The target is the cell wall-active antibiotics response LiaF-like C-terminal domain-containing protein from Bacillota.

Target sequence: MKERQVDVMKKRTILKAVGVLGAAAAAGAIAYKSYQTEQKMKNYNLKLKFKGEVIKLDAEFESDSIAVNFTGLELDFTQATLKDNRGELKLYAEFAGIDILVPAEWHVVATGTNNKSGVNNAFVGDPIEGQPVLSVVYDLNFAGLNIRKPEAESE

Starting minibinder sequence: NPFDLSYDELFELAENAKNPKEVIEVFMNFIFKLMRAVARGEETSEELEKALEVVAAIFEAIMEKLEDEEDEIDIATALLQIQAYILEKLEQ

Predicted structure:
């Protein structure tokens, strides 16, 4: 029965964490860091914690700000348009992954700060004149940001 | 693309990590993979059990390779919360 194997792995991981932090220190550290994260997330319009979400945007987009913590987020802009061909997206992510699907005819400029994080932006170079541009400003901590184009459909 | 690693690949990278930068990269890629699966509803019991093995391997790696106490605390507390999440999902 796999239940006993899961119990052993739980105990092994907990024992190693106690060895790194100590039981009382671990609880205090989690509480302190959770408070710091909550203070940071207050500055964002949409806040997601401990969940998975796919948001499909199908209207005219102008701007939004999104903060995620222990969260997987996929933003799908393939059915959206940009107001005046310009969009602004402000992101905060900690212990999280954000995957942004953007129409291939747009351009995406991604700038910001990160700590122990990765950014992959499929849109290289400068925007073409007249091209819709999504500006992504990020603040990442132990997180990944992936900006990609729609996959070609196989036949 | 480093964001498309499997749990088996992440496990091997954690075990073979040689320095703090490599440990942190494995952790970040693991977070992304797990959270992407959560976002897409692609969590199976088999995959979540592999994710637990990656959690254990990363704990071993931070104990052996990380020397920055703040990074150790950050990663260890995150791993505890991730483990709790995975175990809760496996009970469902």
């Amino acid at each position: 029965m796999k239940e006993r194997q899961v119990d052993v792995m739980k105990k092994r991981t907990i024992l190693k964490a106690v060895g790194v932090l100590g039981a009382a220190a671990a609880a205090g550290a989690i509480a302190y860091k959770s408070y710091q994260t909550e203070q940071k997330m207050k500055n964002y319009n949409l806040k997601l914690k401990f969940k998975g979400e796919v948001i499909k945007l199908d209207a005219e987009f102008e701007s939004d700000s999104i903060a995620v913590n222990f969260t997987g987020l996929e933003l799908d802009f393939t059915q959206a348009t940009l107001k005046d061909n310009r969009g602004e997206l402000k992101l905060y992510a900690e212990f999280a992954g954000i995957d942004i699907l953007v129409p291939a005819e747009w351009h995406v400029v991604a700038t910001g700060t990160n700590n122990k994080s990765g950014v992959n932006n499929a849109f290289v170079g400068d925007p073409i004149e007249g091209q819709p541009v999504l500006s992504v400003v990020y603040d990442l901590n132990f997180a990944g940001l992936n900006i990609r184009k729609p996959e070609a459909e196989s036949e | 693309n480093p964001f498309d690693l499997s749990y088996d690949e992440l496990f091997e990278l954690a075990e073979n990590a040689k320095n703090p930068k490599e440990v942190i990269e494995v952790f970040m890629n693991f977070i992304f993979k797990l959270m992407r699966a959560v976002a897409r509803g692609e969590e199976t019991s088999e995959e979540l059990e592999k994710a637990l093995e990656v959690v254990a391997a990363i704990f071993e790696a931070i104990m052996e390779k990380l020397e920055d106490e703040e990074d150790e605390i950050d990663i260890a507390t995150a791993l505890l919360q991730i483990q709790a999440y995975i175990l809760e999902k496996l009970e469902q």

All structures and binding effects here were predicted from modelled interfaces, not measured.

Consider F3->W/D71->G/Q81->L, which was predicted to weaken binding greatly. In the starting binder, loop residue F3 lay against target N120, G144 and N146. On helix 4, D71 formed a salt bridge with target K116, and Q81 touched target I30, F50 and F70. Glycine cannot keep that bridge and tends to destabilize helices, but the mutant could not be placed reliably on the target, so the cause remained open.

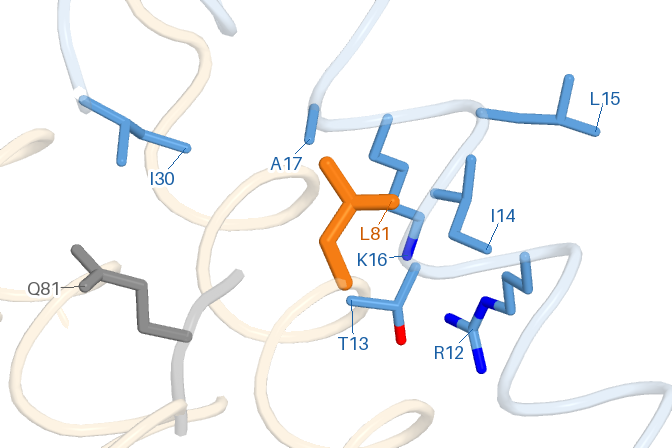
Q81->L laid onto the parent's pose near target T13, A17 and I30, with the old side chain gray, the new one orange and target residues blue. Each close-up shows one of several predicted models, with close polar atoms joined by dashes; only those that persist from model to model count as bonds in the text.

Introduced into the parent sequence, F27->L/A76->N produced a large loss in predicted binding. F27 on binder helix 2 had rested against the target's F95 and F142, and A76 on helix 4 against its L21. This mutant also lacked a trustworthy pose. Losing an aromatic ring or putting a polar amide beside a leucine could each have been costly.

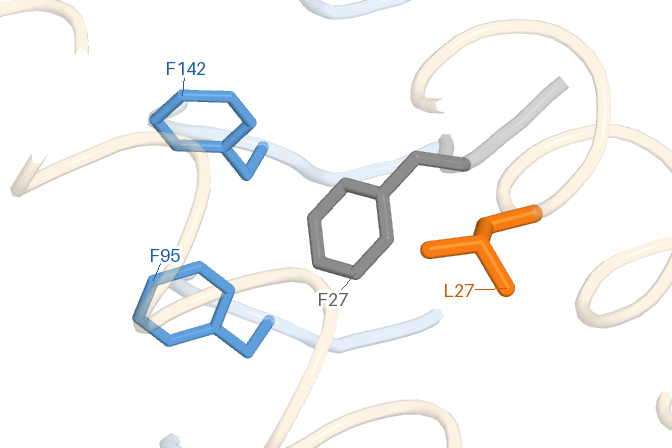
F27->L laid onto the parent's pose, with target F95 and F142.

With I24->E/M63->I in place, modelled binding was weaker than for the parent sequence. On helix 2, E24 kept the isoleucine's contact with target K116 and added a salt bridge to it. On helix 3, I63 lost the methionine's contact with target V20. Salt bridges from binder R36 to target D99 and from binder E60 to target K16 also disappeared, so the new charge pair apparently did not cover the losses.

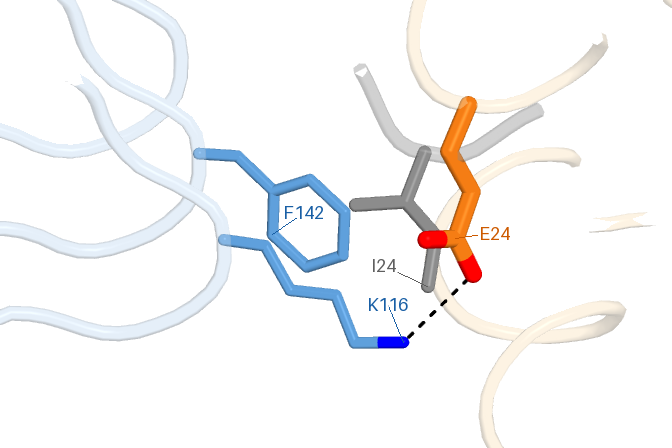
I24->E with target K116 and F142.

In terms of predicted binding, F32->L/A39->M/Q81->I was neither a gain nor a loss. On helix 2, L32 kept target G144 but let go of G97 and N146, while M39 reached beyond target G72 to G52, L73 and E74. Binder I81 kept the glutamine's partners. The binder shifted on the target, and gains may have offset losses. The parent sequence was retained.

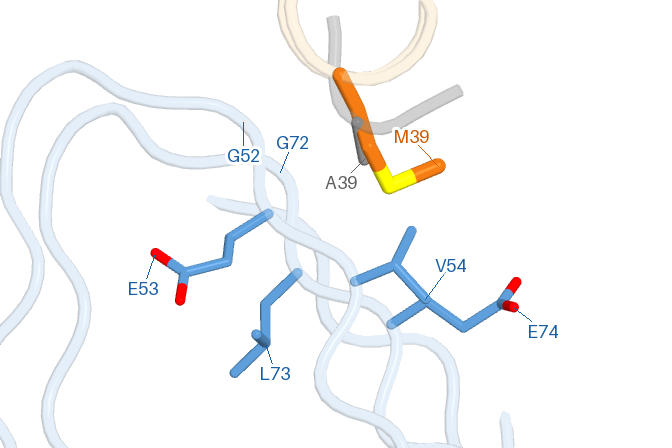
A39->M with target G52, G72, L73 and E74.

Introduced into the binder, F32->Y/Y85->H improved the computed affinity, and this mutant became the parent sequence. Y32 preserved the ring's packing against the target strands at G97, G144 and N146, and added hydrogen bonds to target D99 and N146. Position 85 on helix 4 had no stable contact before or after. The tyrosine hydroxyl was therefore the likelier contributor, although it was not tested alone.

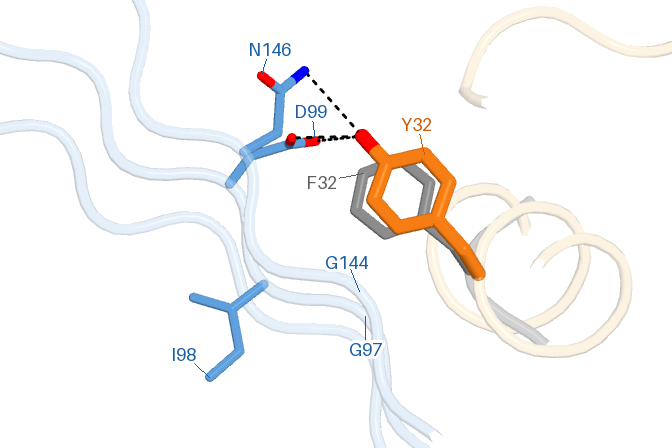
F32->Y with target G97, D99, G144 and N146.

I31->R/I73->V was expected to worsen binding sharply. I31 on helix 2 had sat against target F95 and A96; arginine hydrogen-bonded to the F95 backbone but lost A96. On helix 4, V73 touched target A29 instead of L21. The binder moved, and its F27 left target F142. A long, charged side chain probably suited this nonpolar patch poorly.

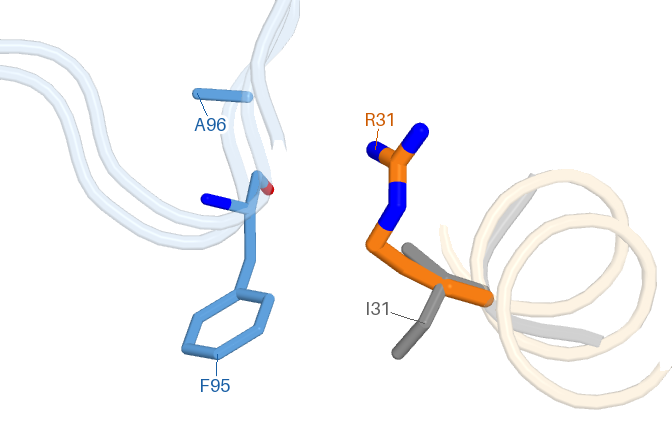
I31->R with target F95 and A96, the old binder laid onto the new pose.

Introduced into the parent sequence, M28->A/M35->S produced a large drop in modelled binding. Both sites were on helix 2. M28 had covered target S117, G118 and A143, whereas alanine only grazed K116 and A143. M35 had packed against target F70, T71 and A96, whereas serine offered a hydrogen bond to the G97 backbone. The pose changed, plausibly because so much nonpolar packing was removed.

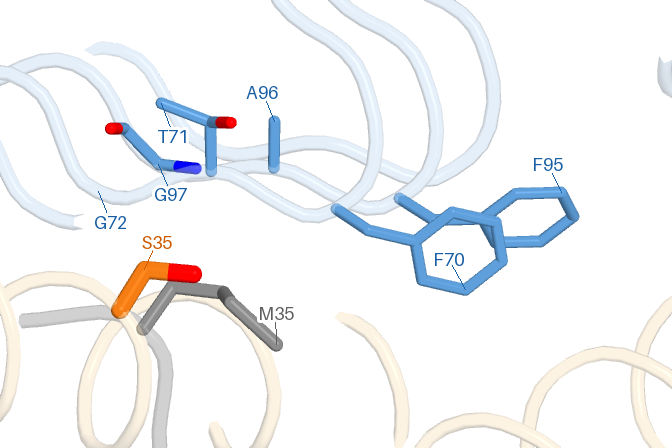
M35->S with target F70, T71, A96 and G97.

With V38->H/L87->V in place, predicted binding fell below that of the parent sequence. V38 on helix 2 had only brushed target K51 and G52, and histidine made fuller contact with them. However, V87 on helix 4 lost the leucine's contact with target K10, and binder Y32 lost its hydrogen bond to target D99. These losses may have outweighed the added packing.

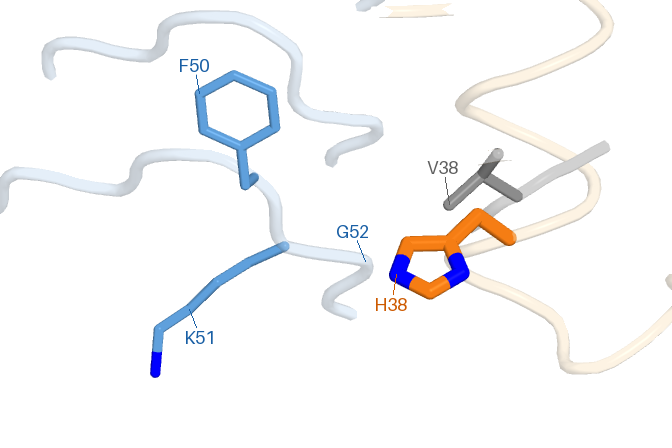
V38->H with target F50, K51 and G52.

For computed binding, I24->K/R40->A/L87->F was a long step backward. Binder K24 no longer held against target K116, possibly through charge repulsion. On helix 2, A40 gave up the arginine's salt bridge to target E74, while also removing a positive charge near target R148. Binder F87 kept target K10 and added V6, but binder Y32 lost its hydrogen bond to target N146.

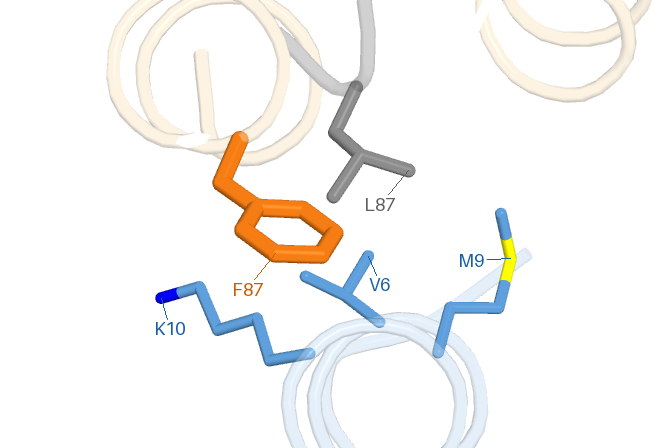
L87->F with target V6, M9 and K10.

Introduced into the binder, A39->G/L80->A severely compromised the predicted affinity. Binder A39 had packed against target G72, while glycine merely skimmed that residue and the G52 to V54 strand. Shortening L80 on helix 4 removed its contact with target A17. Both substitutions took away packing, and glycine may also have loosened helix 2.

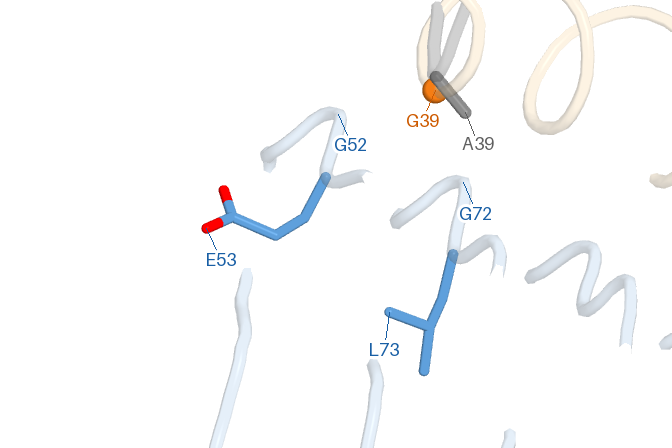
A39->G with target G52, E53, G72 and L73.

Consider M28->V/I31->V/S45->P, which improved modelled binding and was carried forward as the parent sequence. Binder V28 kept target S117 and A143 and exchanged G118 for F142. Binder V31 stayed against target F95 and A96, and position 45 on helix 3 remained without a lasting contact. Valine seemed large enough to fill position 28 where alanine had not, though no single substitution could be credited.

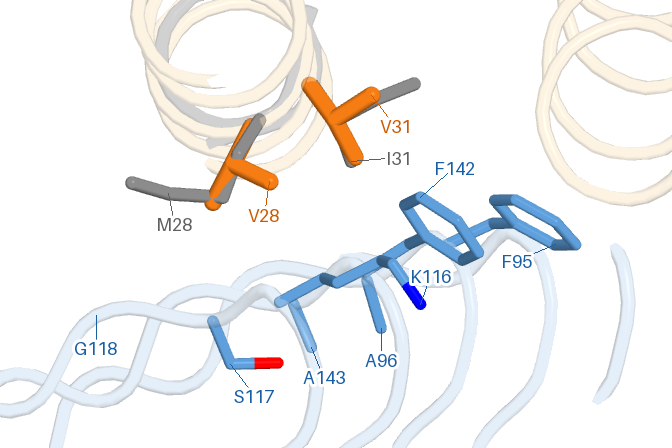
M28->V/I31->V with target F95, A96, S117, F142 and A143.

Introduced into the new parent sequence, E53->A/E60->Q produced no net change in predicted binding and was not kept. These helix 3 glutamates had touched the target in the starting design, but no longer did so consistently, and neither did their replacements. Their charges appeared dispensable.

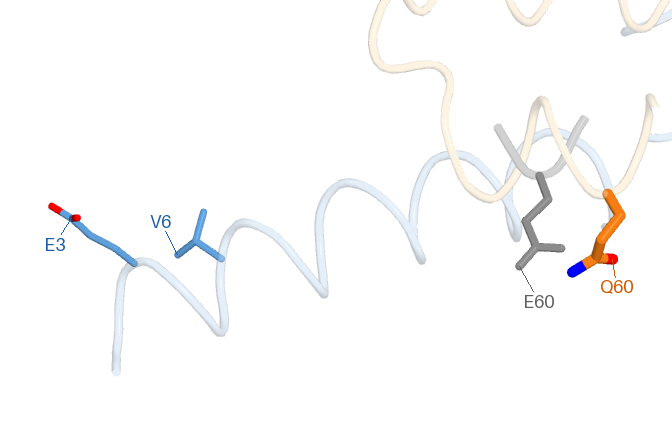
E60->Q with target E3 and V6.

With M35->S/E53->L/A78->L in place, computed binding was much weaker than for the parent sequence. Binder S35 made only glancing contacts and lost target F70, and the pose shifted. On helix 4, L78 touched target F70 and F95 just as alanine had, while binder position 53 stayed out of contact. Both mutants carrying M35->S fared very poorly, suggesting that the methionine mattered, although crowding by L78 could have contributed.

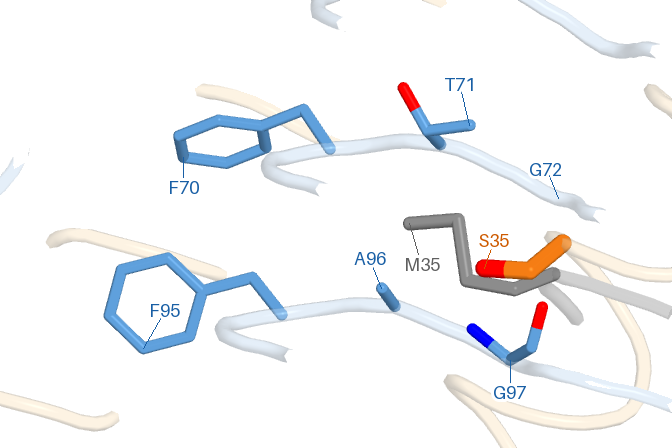
M35->S with target F70, T71, G72, A96 and G97.

In terms of predicted binding, E15->D/E49->V/A78->F was a step backward from the parent sequence. Binder positions 15 and 49, on helices 1 and 3, had no persistent target contacts in either form. Binder F78 met the same target F70 and F95 as alanine, but nearby Q81 lost target I30. As with leucine, extra bulk at 78 found no new partners and may have wedged helix 4 outward.

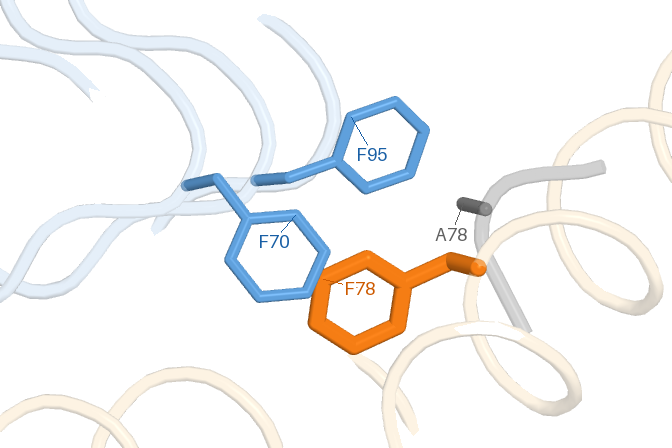
A78->F with target F70 and F95.

Introduced into the binder, A39->S/I75->L raised the expected affinity, giving a new parent sequence. Binder A39 had touched target G52 and G72; serine stayed against G52 and hydrogen-bonded to its backbone. On helix 4, L75 added target F95 to the isoleucine's contact with F142. The binder repositioned, with its F3 leaving target G118 and N120 for G97, I98 and D99, and its F27 leaving target F142. Either substitution could have driven the gain.

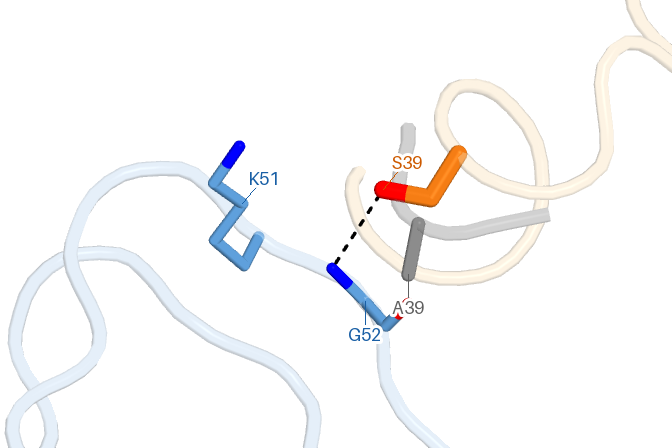
A39->S with target K51 and G52, the old binder laid onto the new pose.

Y32->N/E72->F was predicted to worsen binding. In the repositioned parent, binder Y32 spanned target G72, L73, G97 and D99. Asparagine kept G72 and hydrogen-bonded to the G97 backbone but covered less surface, and binder F3 lost target I98 and G144. On helix 4, F72 only brushed target L15, where the glutamate had made no regular contact. A small polar group probably could not replace the ring's packing.

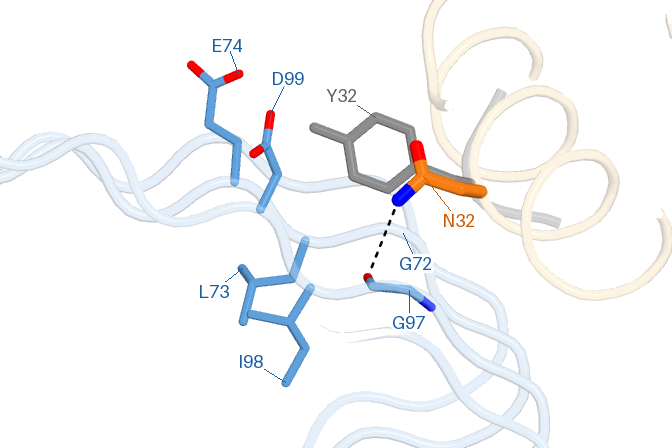
Y32->N with target G72, L73, G97 and D99.

The best design overall carried M28->V/I31->V/F32->Y/A39->S/S45->P/I75->L/Y85->H. It had a confidently modelled interface and was predicted to bind far better than the start.

Final sequence: NPFDLSYDELFELAENAKNPKEVIEVFVNFVYKLMRAVSRGEETPEELEKALEVVAAIFEAIMEKLEDEEDEIDLATALLQIQAHILEKLEQ

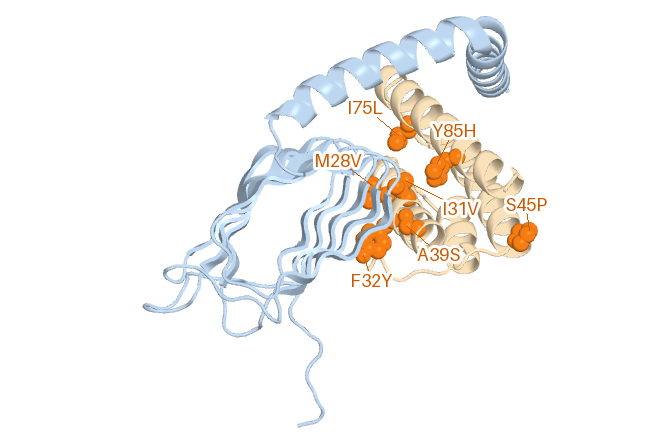
The final complex, with the target pale blue, the binder pale orange and side chains that differ from the start as orange spheres.

The predictions favored a binder whose helices 2 and 4 covered the target's loop phenylalanines F50, F70, F95 and F142. Nonpolar side chains did most of this: binder F27, V31, M35, L75, A78 and I82, with Q81 and H85 alongside. Compact valines suited binder positions 28 and 31, and alanine suited 78. Over the glycine-rich target strands, the models preferred aromatic rings at binder positions 3 and 32, with tyrosine at 32, and a serine at 39 able to bond to the target's G52 backbone. Salt bridges completed the final interface, joining binder R36 to target E74, binder D71 to target K116 and binder D74 to target K33.

The predictions argued against trimming binder M35 to serine, enlarging A78, placing arginine at 31 or putting a charge at 24. They also disfavored mutants that stripped packing from 27, 28, 39 or 80. Each of these substitutions came with others, so the individual warnings are inferences. Across the mutants, a new hydrogen bond or salt bridge did not tend to improve predicted binding when packing was given up along with it.